# Side-chain replacements in a minibinder against a Bacillaceae effector

The target was a transmembrane secretion effector from Bacillaceae, or possibly one domain of it: MQKKIHIFIEYKIAAGKEQRYRQLMEETAQALDALGASSFQWLEAVDQDRLYVEMFELESLSVYHTVKEARRSKNHPVFGKLDECLEGGLDHLHCWGFVSKNDELEEKLGGT

The starting design was a helical minibinder of 77 residues: DDDDDADEAAGRFRRLMFFVLYLLRESGFRELVERNYDALSEMVDRAARENIGDEEEFEEAFERLRDRILEYLAENA

Here is the predicted structure of the unmutated complex.
């Protein structure tokens, strides 16, 4: 059984592009859902202007690699549209994936 | 500016570490993380103030801190 991958994406939106960005995010979230993303959260930073975060879960490393590449591709028919809205373009979209370390922590706690 | 780049990297490091703490809190370790939150926050803040210049150094510092946090939580359970 493959482990879930927890995704953290962050980027800044260029000044004046916020309305367009919000319009694009409905289809962006739908495209992520179609790729198997679950538990999607869309967040705006409290203390940093125009900084946004996306969090969601993917079912496998294979899907994670596919999504990571697609999210940074200017040629993707949905995700590529964000290139015009991001400060520094899609090259400045930061994406990390994490597997849970809970089993390791549980063993440390249980091995007392 | 170089200072602005370092501040952005430090901010990103902090946000990513707090995301890791969030994952622990939501996956069954809420009380353990919350009881130790002040100490964990200080560890994260101290690590973020170190100049993390490139992506490789960022990733190494991140993994080192994640491992230290796991050890700290196990020691203070």
């Amino acid at each position: 059984m493959q482990k879930k991958i927890h995704i953290f994406i962050e980027y800044k939106i260029a000044a004046g592009k916020e309305q367009r960005y919000r319009q694009l995010m409905e289809e962006t979230a739908q495209a992520l859902d179609a790729l198997g993303a679950s538990s999607f959260q869309w967040l705006e930073a409290v203390d940093q202007d125009r900084l946004y975060v996306e969090m969601f879960e993917l079912e496998s490393l294979s899907v994670y690699h596919t999504v990571k590449e697609a999210r940074r591709s200017k040629n993707h028919p949905v995700f590529g549209k964000l290139d015009e809205c991001l400060e520094g373009g899609l090259d400045h979209l930061h994406c990390w994936g994490f597997v849970s370390k809970n089993d390791e922590l549980e063993e440390k706690l249980g091995g007392t | 500016d170089d200072d602005d780049d370092a501040d952005e990297a430090a901010g990103r490091f902090r946000r990513l570490m707090f995301f890791v703490l969030y994952l622990l809190r939501e996956s069954g370790f809420r009380e353990l993380v919350e009881r130790n939150y002040d100490a964990l926050s200080e560890m994260v803040d101290r690590a973020a103030r170190e100049n993390i210049g490139d992506e490789e150094e960022f990733e190494e510092a991140f993994e080192r801190l994640r491992d230290r946090i796991l050890e700290y939580l196990a020691e203070n359970a």

The site spanned target strands bearing aromatic Phe8, Trp96 and Phe98 and acidic Glu10, continued through a loop containing Lys101, and reached a helix bearing Leu105 and Leu109. The binder met it mainly with its first and third helices. All structures and outcomes here came from model predictions, not experiments.

## p.Phe62Met

The replacement p.Phe62Met, in the binder's third helix, improved predicted binding over the start. Phenylalanine had rested on target Phe98, whereas methionine reached both Trp96 and Phe98. Binder Arg66 also gained contact with target Phe98, and binder Leu70 with target Glu104. A flexible chain may have fitted the aromatic surface better than a rigid ring. This became the best design so far.

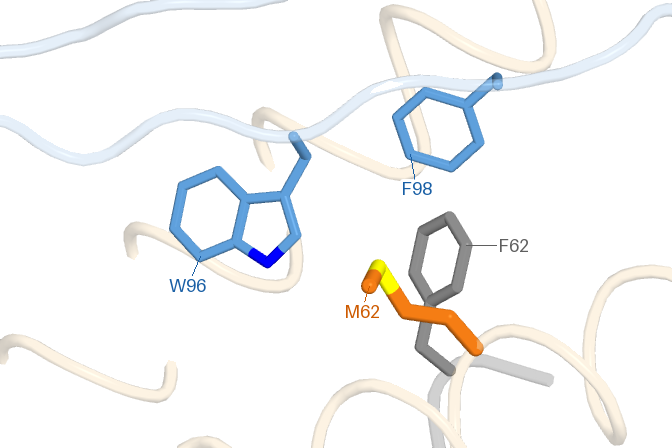
The p.Phe62Met replacement, with the old side chain gray, the new one orange, and target Trp96 and Phe98 blue. Each close-up shows one of several predicted models, with close polar atoms joined by dashes; only those that persist from model to model count as bonds in the text.

## p.Leu16Val

Predicted affinity increased when p.Leu16Val was added in the first helix. Valine touched target Phe8, Trp96 and Phe98 just as leucine had, so the contacts alone did not explain the gain; perhaps the smaller residue sat more comfortably among the rings. Val16 was carried forward with Met62.

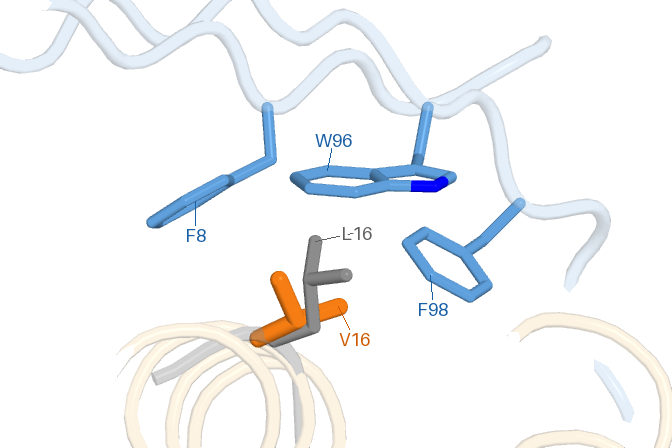
The p.Leu16Val replacement beside target Phe8, Trp96 and Phe98.

## p.Ser27Gly/p.Ile52Ala

The pair p.Ser27Gly/p.Ile52Ala had a positive predicted effect. In the first helix, glycine gave up serine's side-chain hydrogen bond to target Asn102 but kept the backbone one. Loop position 52 had no lasting target contact before or after, and binder Phe58 left target Trp96. These changes offered no clear explanation, and neither replacement could be credited alone. Both joined the best design so far.

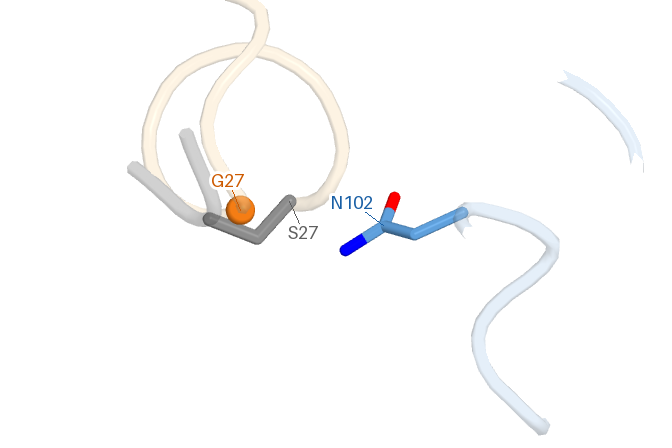
The p.Ser27Gly replacement next to target Asn102.

## p.Arg66Glu

With p.Arg66Glu in the third helix, predicted binding was reduced. Arginine had lain against target Phe98 and Lys101 and hydrogen-bonded to the Val99 backbone. Glutamate kept only the Lys101 contact, while binder Glu63 and Asp67 lost their salt bridges to that lysine. Arginine's reach and hydrogen-bond donors probably mattered more than offering the lysine another acid, and Arg66 stayed.

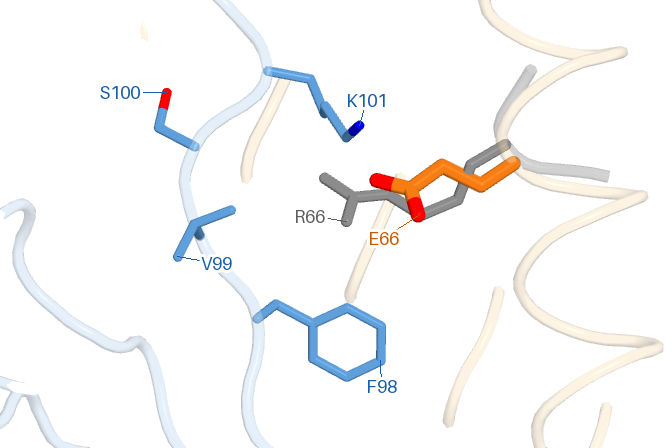
The p.Arg66Glu replacement with target Phe98, Val99, Ser100 and Lys101.

## p.Met62Lys

Predicted affinity decreased sharply with p.Met62Lys. In the best design so far, methionine leaned on target Trp96; with lysine, the binder could not be placed reliably. Burying a charge against the aromatic surface was plausibly costly, although there were no dependable new contacts to confirm it.

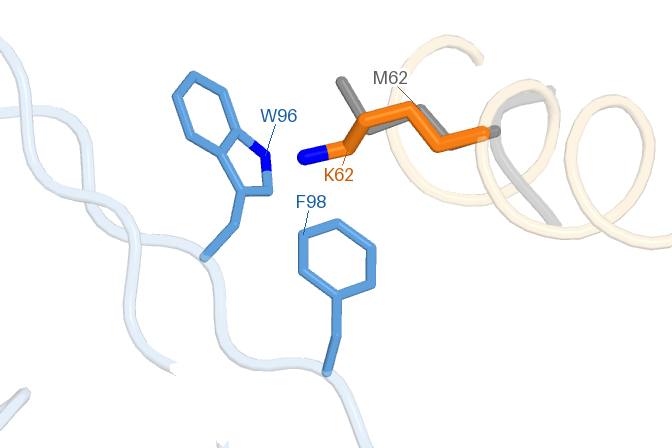
The p.Met62Lys replacement overlaid on the earlier design's pose, with target Trp96 and Phe98.

## p.Arg12Tyr/p.Arg66Val

The predicted effect of p.Arg12Tyr/p.Arg66Val was strongly negative. Arg12, in the binder's first helix, had formed a salt bridge with target Glu10, hydrogen-bonded to His94 and touched Trp96, while binder Arg66 had held the target's Val99 backbone. No trustworthy arrangement emerged for this design, and losing either arginine, or both, could have been responsible.

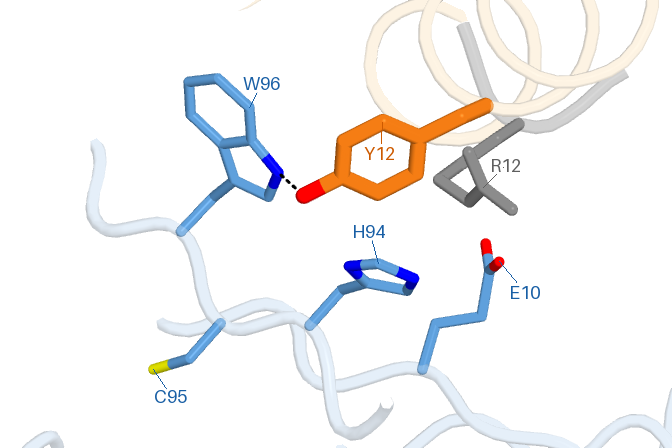
The p.Arg12Tyr replacement near target Glu10, His94, Cys95 and Trp96.

## p.Arg15Trp

In the first helix, p.Arg15Trp greatly reduced predicted binding. Arginine had paired with target Glu10 and rested against Leu51. The new complex was too uncertain to interpret, but tryptophan could not supply the positive charge, and its bulk may have been hard to accommodate.

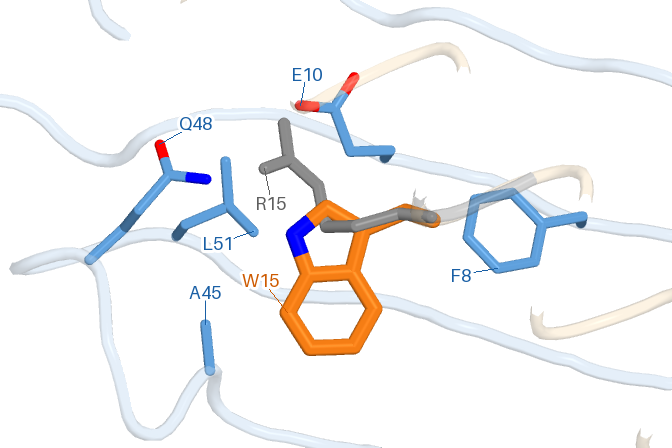
The p.Arg15Trp replacement among target Phe8, Glu10, Gln48 and Leu51.

## p.Val16Met/p.Ala74Ile

Combining p.Val16Met/p.Ala74Ile decreased predicted affinity. Met16 kept target Phe8 and Trp96 but lost Phe98. In the third helix, Ile74 added target Leu105 and Leu109 to alanine's contact with Lys108. Binder Arg15 gained target Phe8, yet binder Arg12 lost its Glu10 salt bridge, His94 hydrogen bond and Trp96 contact. That disturbance may have outweighed the added packing, though neither replacement was tested alone.

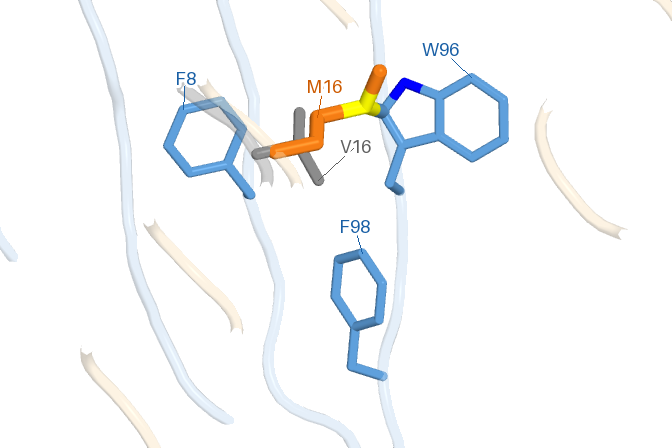
The p.Val16Met replacement facing target Phe8, Trp96 and Phe98.

## p.Leu32Ile/p.Met62Phe

Predicted binding was much reduced by p.Leu32Ile/p.Met62Phe. Leu32, in the binder's second helix, had touched target Leu109, and binder Met62 had touched target Trp96. The model found no convincing placement afterward. Both positions remained hydrophobic, which suggested a problem of shape without showing where it lay.

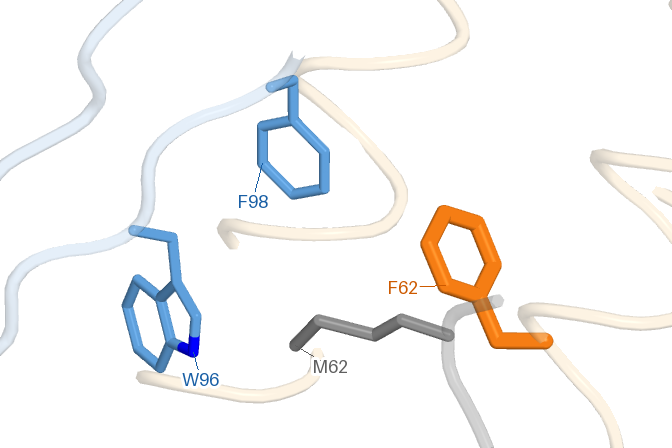
The p.Met62Phe replacement superimposed on the earlier design's pose, with target Trp96 and Phe98.

## p.Met62Phe

On its own, p.Met62Phe had a large negative predicted effect. The restored ring contacted target Phe98 instead of Trp96, and the binder shifted. Binder Glu59 and Glu63 lost their salt bridges to target Lys68 and Lys101, respectively, and binder Arg66 left Phe98. This reversal could thus have accounted for the preceding result, and it reinforced the case for a flexible residue here.

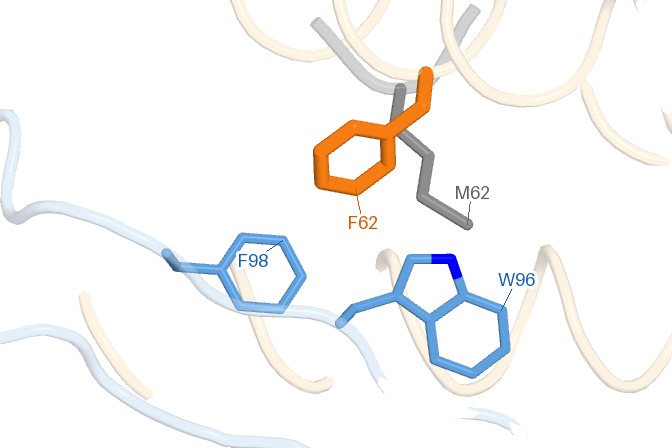
The p.Met62Phe replacement alongside target Trp96 and Phe98.

## p.Glu71Asp

The third-helix replacement p.Glu71Asp left predicted binding essentially unchanged. Glutamate had only grazed target Lys108, whereas aspartate formed a salt bridge with it. Such pairs compete with hydration by water, which may explain why this one brought no clear benefit. The replacement was not kept.

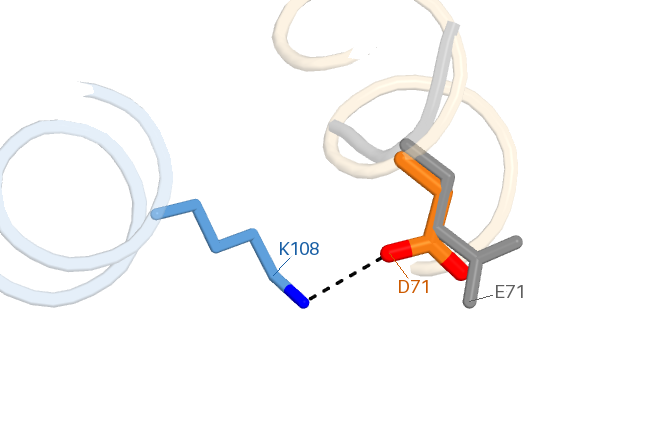
The p.Glu71Asp replacement near target Lys108.

## p.Arg12Tyr

Predicted affinity decreased steeply with p.Arg12Tyr alone. Tyrosine still touched target Glu10, His94 and Trp96, but a hydrogen bond to Trp96 took the place of the Glu10 salt bridge and His94 hydrogen bond. Binder Tyr22 and Phe58 gained contacts with target Met55 and Trp96, respectively, while binder Glu59 lost its bridge to target Lys68. Extra packing apparently could not substitute for arginine's charge.

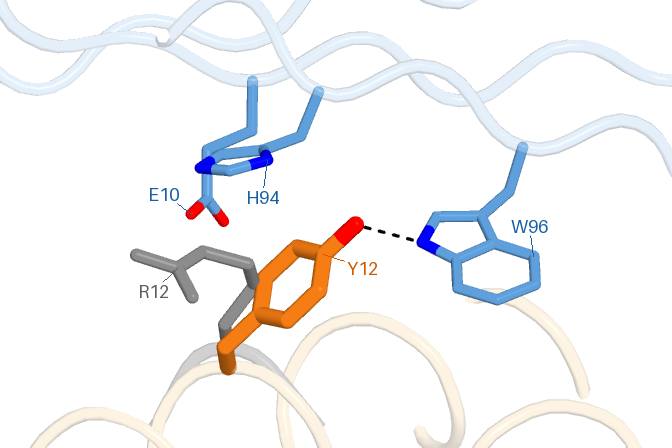
The p.Arg12Tyr replacement with target Glu10, His94 and Trp96.

## p.Glu63Asp

The predicted effect of p.Glu63Asp, in the third helix, was roughly neutral. Glutamate had formed a salt bridge with target Lys101, while the shorter aspartate made no persistent target contact. That bridge seemed dispensable, perhaps because binder Asp67 paired with the same lysine. The best design so far retained Glu63.

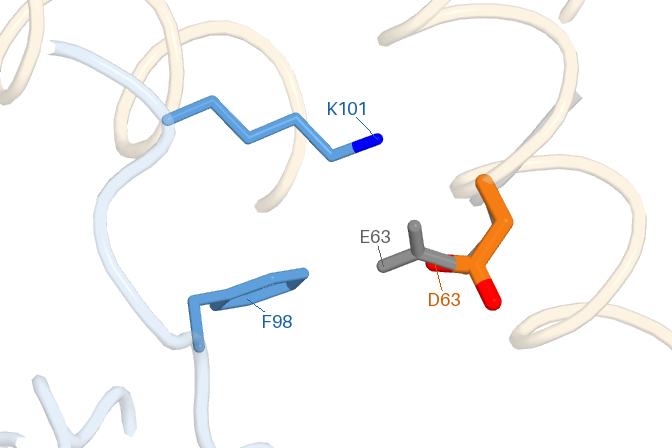
The p.Glu63Asp replacement beside target Phe98 and Lys101.

## p.Val16Phe

Introducing p.Val16Phe severely reduced predicted binding. Valine had nestled against target Phe8, Trp96 and Phe98; with phenylalanine, the binder's position became uncertain. Crowding was a likely cause, consistent with valine's advantage over leucine and with the paired design containing methionine here.

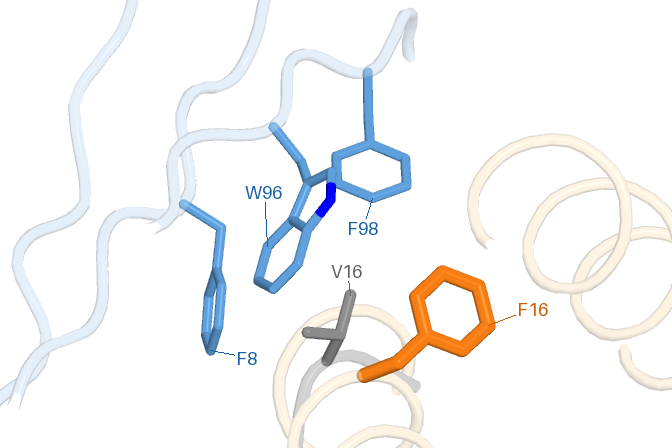
The p.Val16Phe replacement among target Phe8, Trp96 and Phe98.

## p.Tyr22Thr/p.Leu32Phe

For p.Tyr22Thr/p.Leu32Phe, the predicted effect was strongly negative. Tyr22, in the binder's first helix, had only brushed target Gln41 and Met55, while binder Leu32 had met target Leu109. Without a reliable new complex, the cause stayed unresolved. Both designs altering Leu32 fared badly, but each carried another replacement.

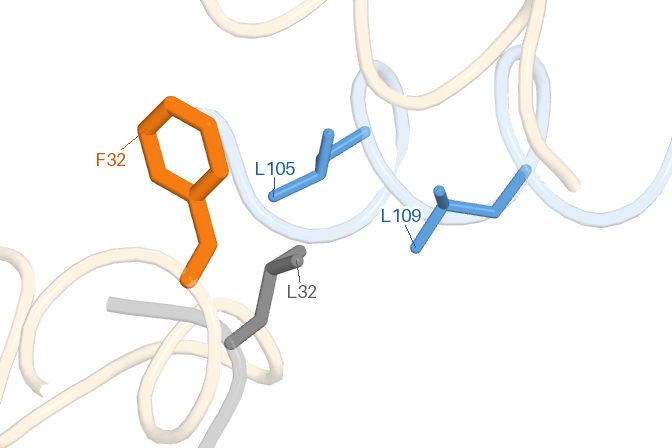
The p.Leu32Phe replacement overlaid on the earlier design's pose, with target Leu105 and Leu109.

## p.Arg15Met/p.Glu55Ser

A large decrease in predicted affinity followed p.Arg15Met/p.Glu55Ser. Met15 lay against target Phe8, Glu10 and Leu51 but could not reproduce arginine's salt bridge. In the third helix, Ser55 lost glutamate's faint contact with target His94. Binder Arg12 also stopped packing against target Glu10, although binder Phe58 gained target Trp96. As with tryptophan at position 15, the missing charge was a plausible cause, though this pair did not isolate it.

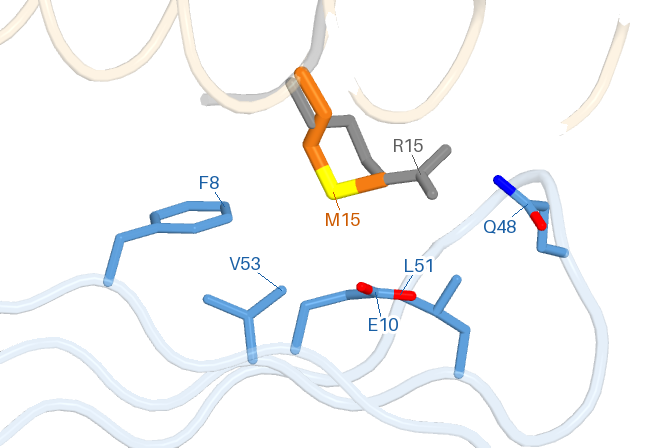
The p.Arg15Met replacement near target Phe8, Glu10, Gln48, Leu51 and Val53.

## p.Asp67Glu

Predicted binding was about the same after p.Asp67Glu in the third helix. Aspartate had paired with target Lys101 while sitting close to the like-charged Glu104; glutamate engaged neither consistently. Losing an attraction and a repulsion together may have balanced out. Asp67 remained in place.

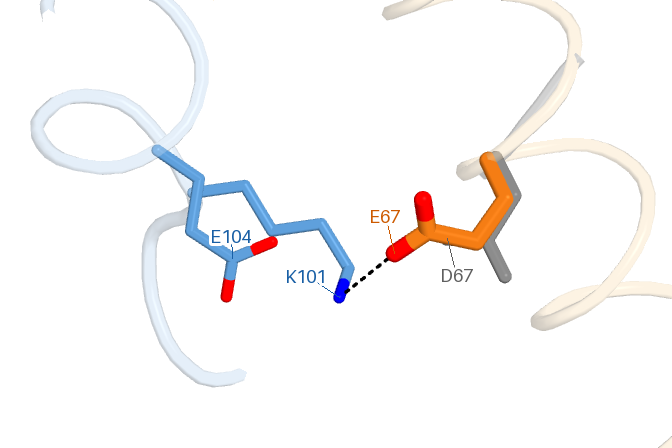
The p.Asp67Glu replacement with target Lys101 and Glu104.

## p.Arg12Leu/p.Arg66Glu

Together, p.Arg12Leu/p.Arg66Glu greatly decreased predicted affinity. Leu12 touched target Glu10 and His94 without arginine's polar bonds or Trp96 contact, and Glu66 retained only target Lys101. The binder moved, losing the salt bridges from its Glu59 and Glu63 and the contact between its Leu32 and target Leu109. The drop exceeded that of p.Arg66Glu alone, again suggesting that Arg12 mattered.

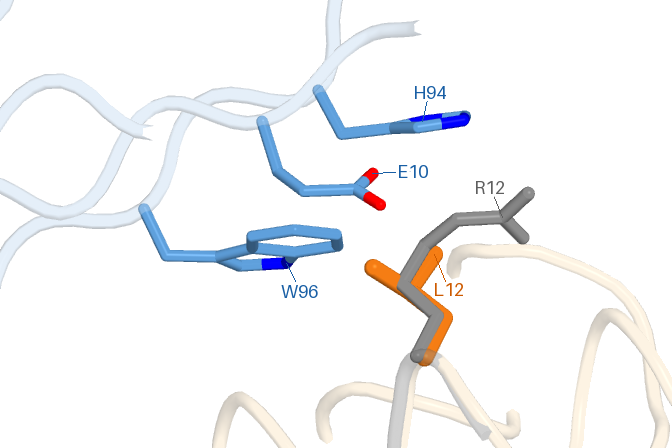
The p.Arg12Leu replacement facing target Glu10, His94 and Trp96.

## p.Arg66Leu/p.Leu70Val

The third-helix pair p.Arg66Leu/p.Leu70Val reduced predicted binding by a wide margin. Leu66 kept target Lys101 but lost Phe98 and the Val99 hydrogen bond. Val70 kept target Lys101, Leu105 and Lys108 but lost Glu104. Elsewhere, binder Arg12 lost its hydrogen bond to target His94, and binder Leu32 and Glu63 parted from target Leu109 and Lys101. Shorter side chains may have loosened the wider interface, though their separate effects were unknown.

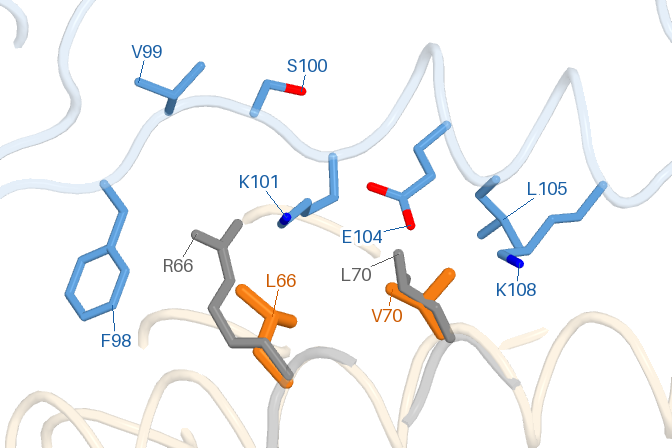
The p.Arg66Leu/p.Leu70Val replacements with target Phe98, Val99, Lys101, Glu104, Leu105 and Lys108.

## What this target wanted from a binder

The best design overall carried p.Leu16Val/p.Ser27Gly/p.Ile52Ala/p.Phe62Met, with a confidently modelled interface and predicted binding far improved over the start. Its sequence was: DDDDDADEAAGRFRRVMFFVLYLLREGGFRELVERNYDALSEMVDRAARENAGDEEEFEEAMERLRDRILEYLAENA

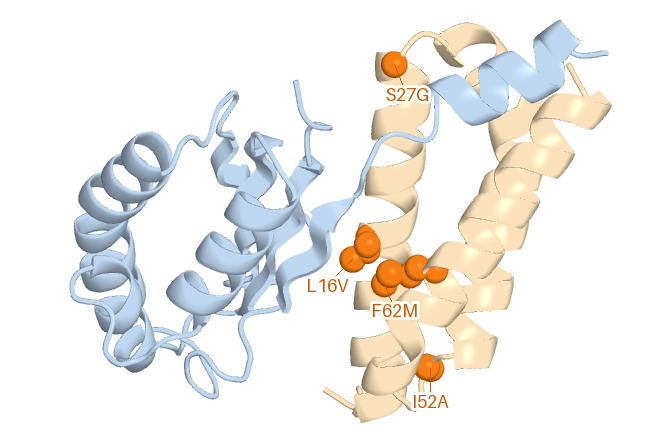
The whole final complex, with the target pale blue, the binder pale orange and side chains differing from the start as orange spheres.

Against the target's aromatic patch of Phe8, Trp96 and Phe98, the predictions favored hydrophobic residues of modest bulk: compact valine at binder position 16 and flexible methionine at 62. Binder Phe19 and Val20 also covered this patch but were never varied. Around it, they favored arginine at 12 and 15, pairing with target Glu10, and at 66, reaching the target's Val99 backbone.

Binder Phe29, Leu32, Leu70, Leu73 and Ala74 supplied nonpolar contact with the target helix, although none was tested individually. Gly27 and Ala52 were supported only as a pair, and exchanging one acid for the other at 63, 67 or 71 mattered little.

The predictions argued against larger residues at binder position 16, phenylalanine or lysine at 62, and giving up the arginines at 12, 15 or 66, even when new packing appeared in return.